Interviewer: The binder covers a helix, an exposed strand edge and nearby loops on a DUF6894 domain-containing protein from Alphaproteobacteria.

The target sequence is MPRYYFDIDDIEKRPDDEGEELEGLNAARIHAVTLSGELLKNFPDRFWSVGQWNVSCRDETGLILFVLHFFAQEAPAMGIPRGQAHERP

The starting design, a 70-residue minibinder, is MERYREVLDAFLDDLDESAFDLLAAILDLLEDYEDDGYIEIEIVDNVEGVTYYIYVYADGDFEVERRRRS

Folding the sequences together gives this model.
């Protein structure tokens, strides 16, 4: 079975030296989403303290297949953050 | 909730319980937050060449966007 590596980065880089043997890319995507949910559930104070988390998945050759970025954002003083999301280039 | 599932279903290629667990964790984080903050999820899929954007707001509303790399 293919092996996938899930690196977790917040203020420190924490490369995954162990990896997971999974059936394929879709299983790796599910694993990354599961891992992200567990991290946010188990370490909420750290997430708010850091403000940014990344969970990235690499294959055996070191190629980054996908990345999940999580950002804690505060509303602007005016409280209109949604306008910024719509103004994307 | 259904658009959140649509974006994650596209990334996961199928509906999965992990998507619900992630959303629940995000909503719990926002529920404990005292300010009008929000959480942005940016999923960069290099295999499909697509980026997904998910914005989850403290009032329980959310926005999703999908962009293909060019």
């Amino acid at each position: 079975m293919p092996r996938y590596y899930f690196d977790i980065d917040d203020i420190e880089k924490r490369p995954d030296d162990e990896g997971e043997e999974l059936e394929g890319l879709n299983a790796a995507r599910i694993h990354a989403v599961t891992l992200s949910g567990e991290l946010l559930k188990n370490f909420p104070d750290r997430f708010w303290s850091v403000g940014q988390w990344n969970v990235s998945c690499r294959d055996e050759t070191g190629l980054i297949l996908f990345v999940l970025h999580f950002f804690a954002q505060e509303a602007p003083a005016m409280g209109i953050p949604r306008g910024q999301a719509h103004e994307r280039p | 909730m259904e658009r959140y599932r649509e974006v994650l279903d596209a990334f996961l290629d199928d509906l999965d319980e992990s998507a619900f667990d992630l959303l629940a964790a995000i909503l719990d984080l926002l529920e404990d937050y005292e300010d009008d903050g929000y959480i942005e999820i940016e999923i960069v899929d290099n295999v499909e060449g697509v980026t997904y954007y998910i914005y989850v707001y403290a009032d329980g509303d959310f926005e999703v966007e999908r962009r293909r790399r060019s």

How do they fit together?

Designer: The binder's first two helices lie against the target's helix, and its first strand pairs with the target's strand from Leu65 to Gln73. All structures and outcomes here are computed, not measured. Replacements are always in the binder, and the partners they touch belong to the target.

Interviewer: The first trial makes D13H, I39P, Y55F and E63R. Loop residue Asp13 grazes Asn26. In the strands, Ile39 meets Phe47 and Trp48, Tyr55 touches Ala85 and hydrogen-bonds to Arg88, and Glu63 touches Arg82. Keep or toss?

Designer: Toss; predicted binding worsens, so the start remains the running best. Pro39 still meets both rings, but the other three lose steady contact. Phenylalanine lacks the hydroxyl for Arg88, Arg63 may repel Arg82, and proline may strain the strand. Any could contribute.

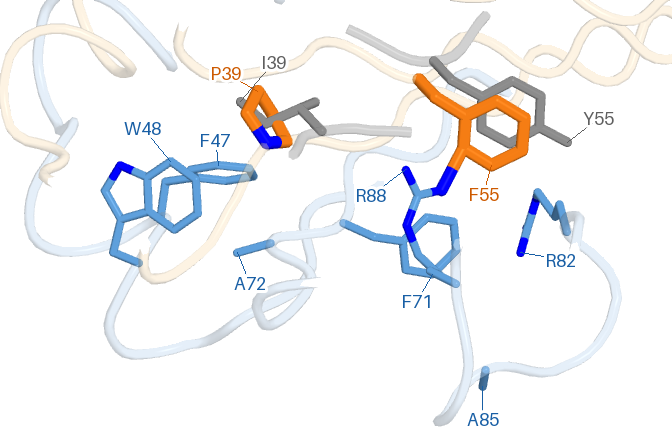
I39P and Y55F near target Phe47, Trp48 and Arg88, with old side chains gray, new ones orange and target residues blue. Dashes in these pictures mark polar contacts in a single prediction; only those that persist from model to model count as bonds in the text.

Interviewer: Next come F11I, S18N, L22Q and L29F, all in helices. Phe11 touches Arg29, Val33, Phe66 and Leu68; Ser18, Val33 and Thr34; Leu22, Val33, Ser36 and Phe70; and Leu29, Leu40, Pro44, Phe47 and Trp48. Is this variant worse than the running best?

Designer: Yes, it is predicted to be far worse. Ile11 loses steady contact, Asn18 only brushes Ile30, Gln22 keeps just Val33, and Phe29 keeps Leu40 and Phe47. This largely hydrophobic face probably needs closely fitting nonpolar partners.

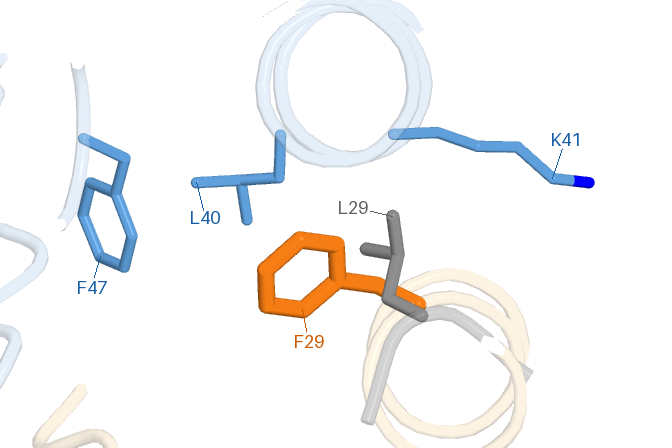
L29F near target Leu40, Lys41 and Phe47, with the old binder laid onto the new pose.

Interviewer: In the strands, Ile41 rests against Phe70 and Arg67 skims Arg88. Any binding penalty from I41F with R67M?

Designer: None predicted, and no bonus either, so neither is kept. Phe41 reaches Leu68 as well as Phe70, while Met67 has no steady partner. There seems to be room for a ring, without a net reward.

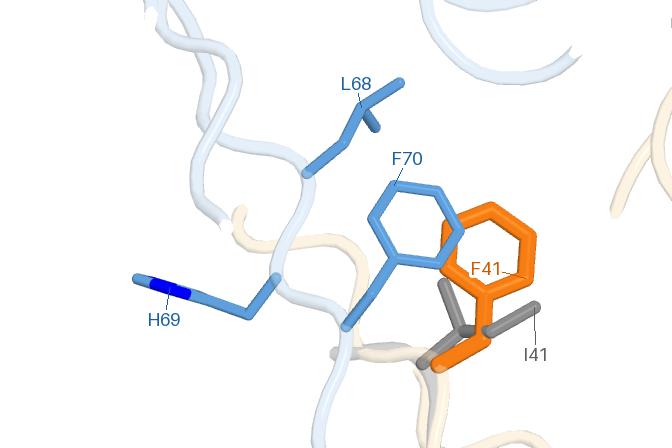
I41F beside target Leu68, His69 and Phe70.

Interviewer: In the loop before the first strand, Tyr33 touches Trp48, and Gly37 lies loosely by Gln73, Glu74 and Ala75. How do Y33K and G37S change affinity?

Designer: They probably raise it, by the prediction, and this becomes the running best. Lys33 keeps Trp48 and forms a salt bridge with Glu74. Ser37 touches Glu74 and hydrogen-bonds to the Ala75 backbone. Lysine plausibly suits this spot because its carbon chain can lie on the ring while its charged tip reaches the acid, though the two replacements share the credit.

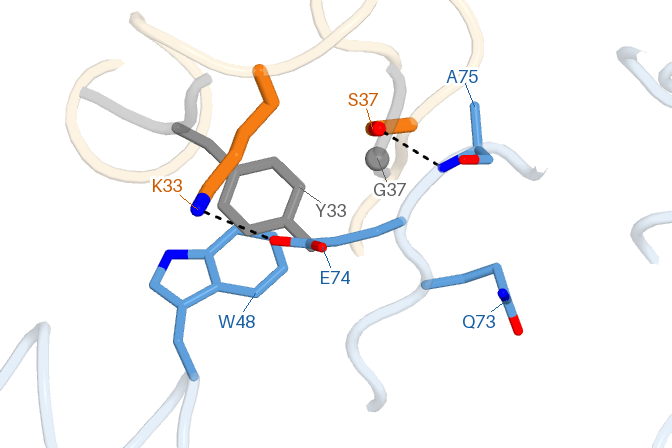
Y33K and G37S beside target Trp48, Glu74 and Ala75.

Interviewer: Leu12, in the first helix, touches Arg29 and Ile30, with a backbone bond to Asn26. Loop residue Asp36 now pairs with Arg82. Do L12M and D36G leave affinity intact?

Designer: Yes, predicted affinity is intact, and the running best stands. Met12 keeps Asn26 and Ile30, trading Arg29 for Val33. Gly36 gives up the salt bridge, which appears dispensable here.

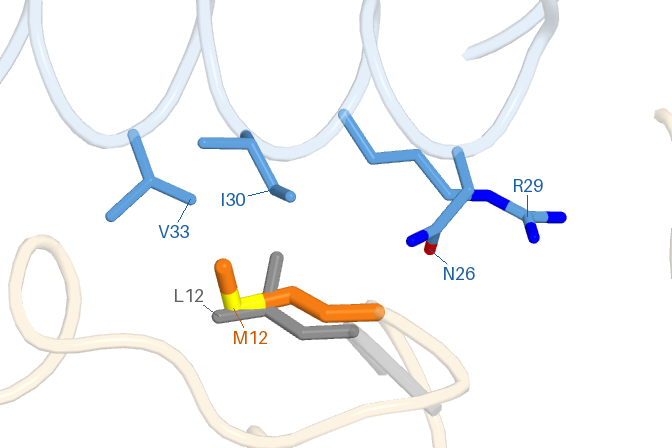
L12M among target Asn26, Arg29, Ile30 and Val33.

Interviewer: D16S and D59N each remove a loop charge. Asp16 touches Ile30, and Asp59 forms a salt bridge with Arg82. Keep or toss?

Designer: Either; predicted binding is about the same, so they aren't carried forward. Ser16 only grazes Ile30, and Asn59 loses Arg82. An exposed salt bridge may be worth little when water competes for both charges.

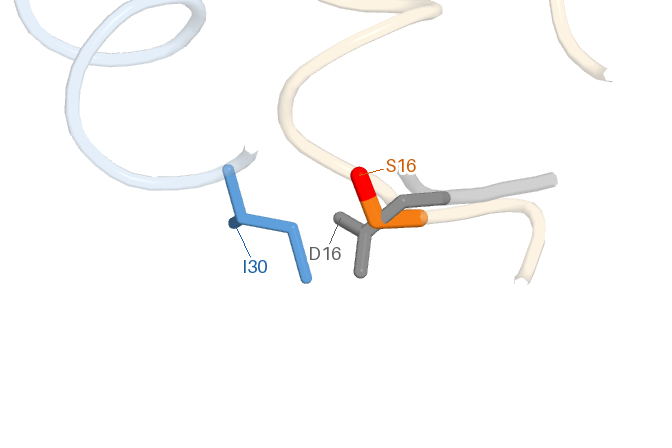
D16S next to target Ile30.

Interviewer: Now take F11V, L22Y, D35E and E48W. Phe11 meets Arg29, Phe66 and Leu68, and Leu22 meets Val33, Ser36, Gly37 and Phe70. In the loops, Asp35 skims Arg82 and Glu48 skims Arg29. Is this variant worse than the running best?

Designer: Yes, far worse in the prediction. Val11 has no steady partner, and Tyr22 retains only Gly37. Glu35 gains a backbone bond to Arg82, while Trp48 of the binder stays marginal. Valine is probably too short and tyrosine too bulky, though their effects can't be separated.

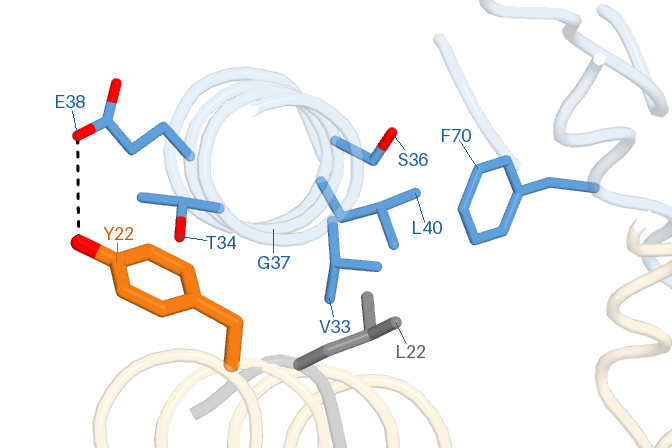
L22Y near target Val33, Ser36, Gly37 and Phe70.

Interviewer: On the first strand, Glu40 pairs its backbone with Phe71, touches that ring and bridges to Arg88. Asp45 bridges to Arg29. Any penalty from E40Y with D45N?

Designer: Yes, a predicted penalty. Tyr40 keeps both Phe71 contacts, but the two salt bridges go, and Asn45 only brushes its neighbours. Losing the charge that meets Arg29 may matter, though this pair doesn't isolate it.

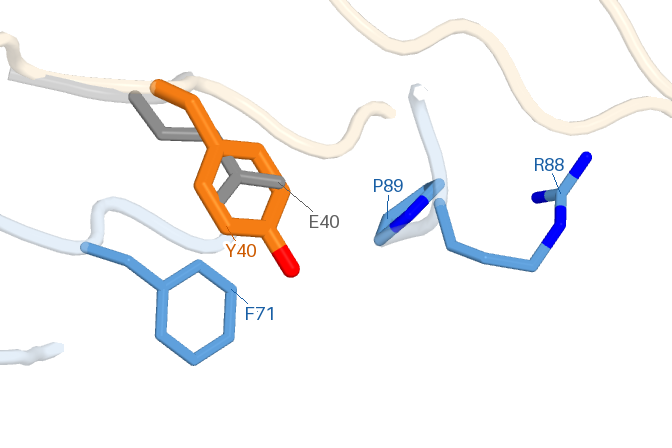
E40Y near target Phe71, Arg88 and Pro89.

Interviewer: How do L12Q, K33M, E34Y and D59Y change affinity? Leu12 meets Asn26, Arg29 and Ile30. Lys33 spans Trp48 and Glu74, its loop neighbour Glu34 grazes Ala75, and Asp59 pairs with Arg82.

Designer: They probably lower it, according to the prediction. Gln12 just skims Arg29, and Tyr59 loses Arg82. Met33 touches both partners but cannot form a salt bridge. Tyr34 settles against Ala75, apparently too little to offset the lost packing and charge pairs.

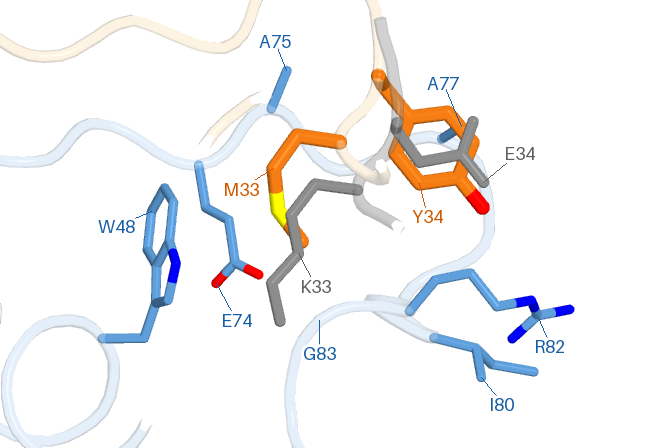
K33M and E34Y near target Trp48, Glu74 and Ala75.

Interviewer: Glu34 lightly touches Ala75, and Ile39 sits against Phe47 and Trp48. Do E34P and I39P leave affinity intact?

Designer: No, predicted affinity drops. Pro34 reaches Trp48 and Pro39 keeps both rings, but the binder's Lys33 and Asp36 lose their salt bridges. Proline restricts the backbone, so these two may reshape the loop and the start of the strand.

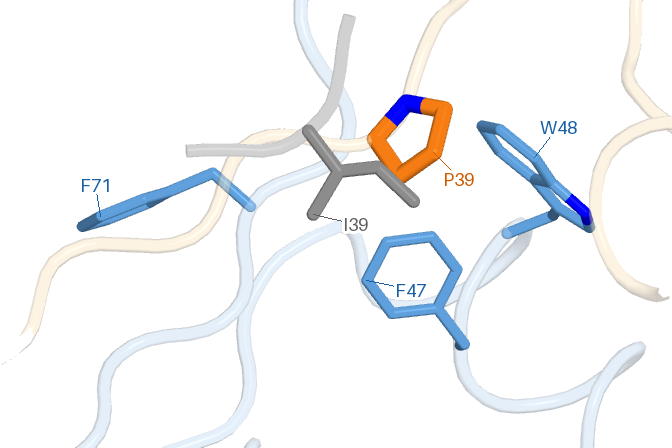
I39P near target Phe47, Trp48 and Phe71.

Interviewer: Leu8, in the first helix, hardly reaches Val33. Strand residue Glu42 pairs its backbone with His69, touches that side chain and bridges to Arg88. L8Q with E42M: keep or toss?

Designer: Either; modelled binding is essentially unaffected, and the running best stays. Gln8 makes no steady contact. Met42 keeps His69 and exchanges Arg88 for Phe71, so nonpolar contact may compensate for the charge.

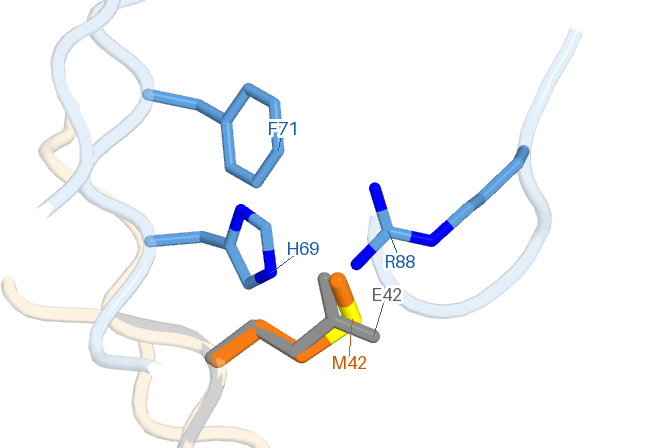
E42M near target His69, Phe71 and Arg88.

Interviewer: Y38R and E40N alter that same strand. Tyr38 pairs with Gln73 and touches Ala85, while Glu40 pairs with Phe71 and bridges to Arg88. Is this variant worse than the running best?

Designer: No, it is predicted to be equivalent, and isn't adopted. Arg38 loses Ala85 but adds a hydrogen bond to Gln73, and Asn40 loses Arg88. Both keep their backbone pairing, which probably explains the tolerance.

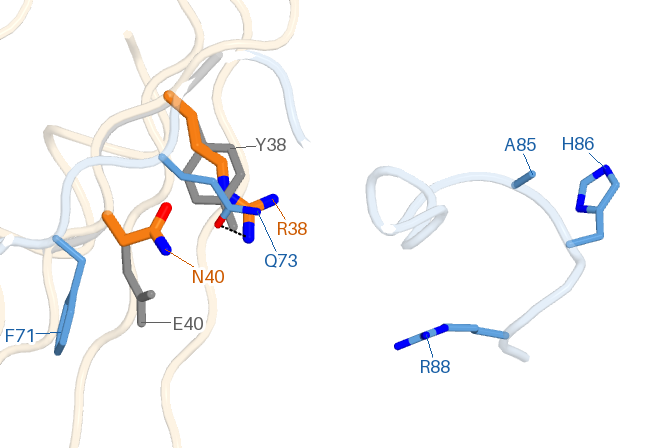
Y38R and E40N near target Phe71, Gln73 and Arg88.

Interviewer: Lys33 touches Trp48 and bridges to Glu74. Ser37 touches Glu74 and bonds to the Ala75 backbone. Any penalty from K33D with S37L?

Designer: Yes, the prediction shows a penalty. Asp33 has no steady partner, and Leu37 touches Trp48 and Glu74 without the hydrogen bond. A short acid probably suits Glu74 poorly, and leucine may crowd the loop.

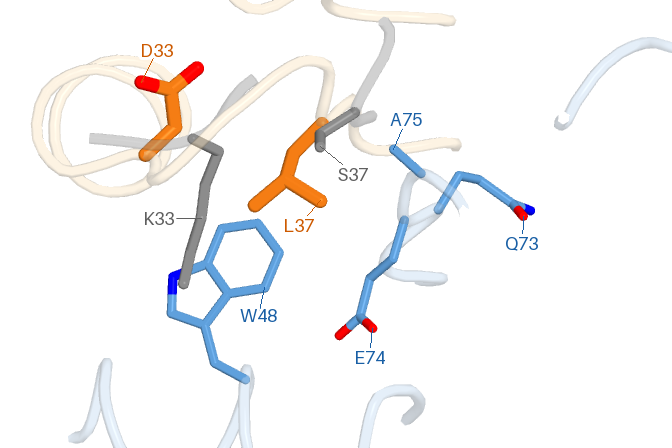
S37L and K33D near target Trp48, Glu74 and Ala75.

Interviewer: L8R, S18T, L22A and I26L all fall in helices. Leu8 grazes Val33, Ser18 meets Val33 and Thr34, Leu22 spans Val33, Ser36, Gly37 and Phe70, and Ile26 skims Leu40 and Phe70. How does affinity change?

Designer: It is expected to fall. Leu26 sits more firmly against Leu40 and Phe70, but Ala22 keeps only Val33, Thr18 just brushes Thr34, and Arg8 has no steady partner. Alanine likely leaves a gap, and branched threonine may fit awkwardly.

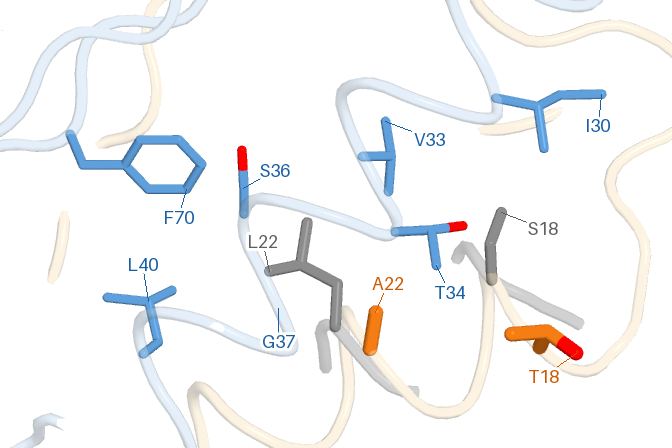
L22A and S18T near target Val33, Thr34 and Phe70.

Interviewer: Ser18 lies against Val33 and Thr34, and Ser37 against Glu74, with its bond to Ala75. Do S18A and S37A leave affinity intact?

Designer: Yes, computed affinity is intact, and the running best is unchanged. Both alanines keep the packing, though the Ala75 bond goes. Small size seems to matter more than the hydroxyl at these positions.

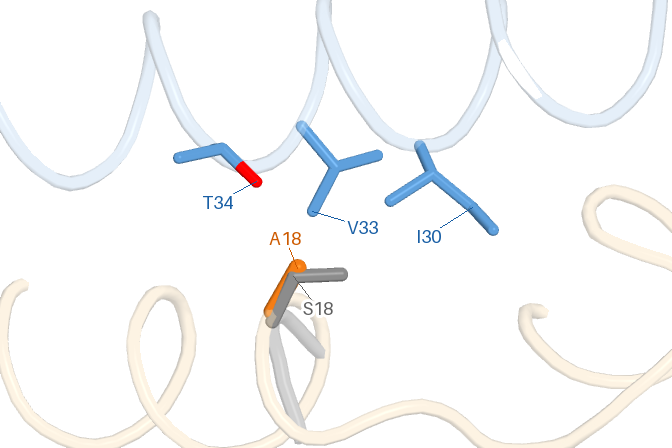
S18A near target Ile30, Val33 and Thr34.

Interviewer: Consider L12M, F20D, E40F and E63M. Leu12 meets Asn26, Arg29 and Ile30, and Phe20, in the second helix, has no steady partner. Glu40 meets Phe71 and Arg88, and Glu63 hydrogen-bonds to His86. Keep or toss?

Designer: Keep; predicted binding improves, making this the running best. Met12 touches Ile30 and Val33, Phe40 holds Phe71 without the salt bridge, and Met63 moves to Arg82. Asp20 makes no steady contact. The binder's Phe11 also regains Val33 and a backbone bond to Arg29. Better nonpolar packing may help, but no single replacement gets the credit: Met12 appeared in a neutral trial, and tyrosine at 40 in a worse one.

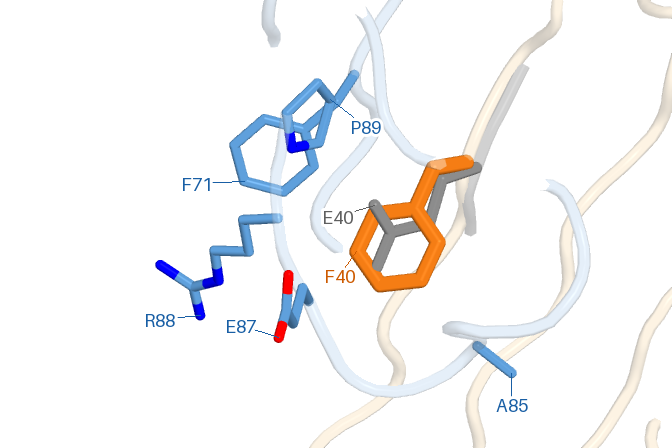
E40F near target Phe71, Ala85 and Arg88.

Interviewer: Two strand aspartates form salt bridges, Asp45 with Arg29 and Asp61 with Arg82. Is the D45E and D61W variant worse than the running best?

Designer: Yes, it is predicted to be worse. Glu45 keeps its bridge and adds Phe66. Trp61 touches Arg82 and His86 but loses the charge pair, and the binder's Met63 loses Arg82. The bulky ring may be disruptive, or the longer acid may fit less well.

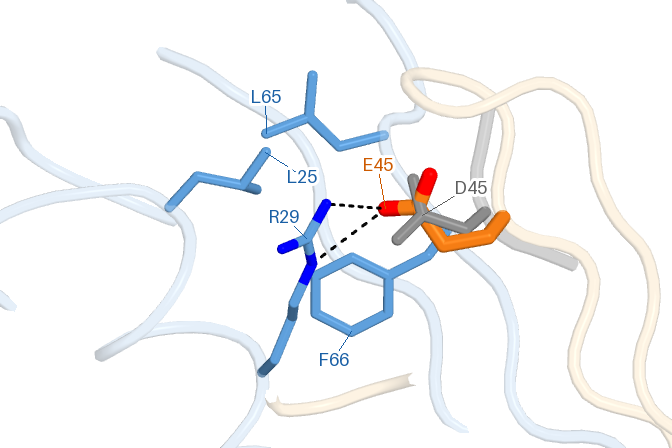
D45E near target Arg29, Leu65 and Phe66.

Interviewer: Asp16 touches Ile30, and Tyr55 now only skims Ala85 and His86. Any penalty from D16N with Y55Q?

Designer: None is predicted, and no bonus, so the running best stays. Asn16 keeps Ile30, and Gln55 rests against Ala85. These peripheral spots seem to need neither the charge nor the ring.

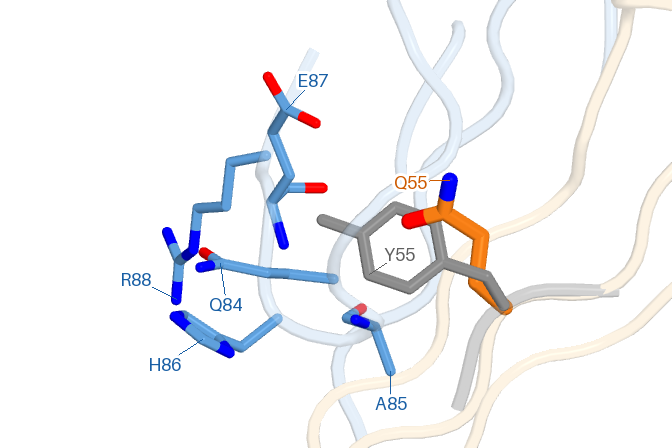
Y55Q near target Ala85, His86 and Arg88.

Interviewer: Which design comes out best overall?

Designer: The one carrying L12M, F20D, Y33K, G37S, E40F and E63M. It is predicted to bind far better than the start, with a confidently modelled interface.

Its sequence is MERYREVLDAFMDDLDESADDLLAAILDLLEDKEDDSYIFIEIVDNVEGVTYYIYVYADGDFMVERRRRS

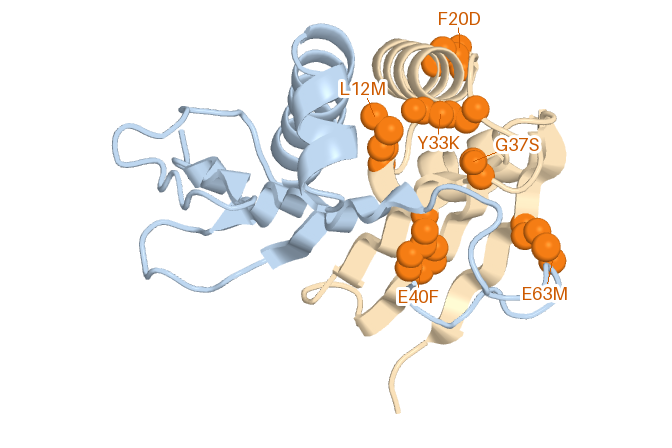
The whole final complex, with the target pale blue, the binder pale orange and side chains that differ from the start as orange spheres.

Interviewer: What does this target want from a binder?

Designer: The predictions favor a fitted hydrophobic face: binder Phe11 against target Phe66 and Leu68, Leu22 against Val33 and Phe70, and Leu29 and Ile39 against Phe47 and Trp48. They favor leucine or methionine at binder position 12, small residues at 18 and 37, and lysine at 33 to span target Trp48 and Glu74. The binder's first strand should keep its backbone pairing, though side chains at 38, 40, 41 and 42 can vary. Aspartate at 45 is worth retaining for target Arg29, while several individual bridges to Arg82 and Arg88 look expendable.

They disfavor shrinking Phe11, resizing Leu22 or making it polar, putting proline at 39, and removing the positive charge at 33. Each of those came with other replacements, so these cautions are inferences from the combinations.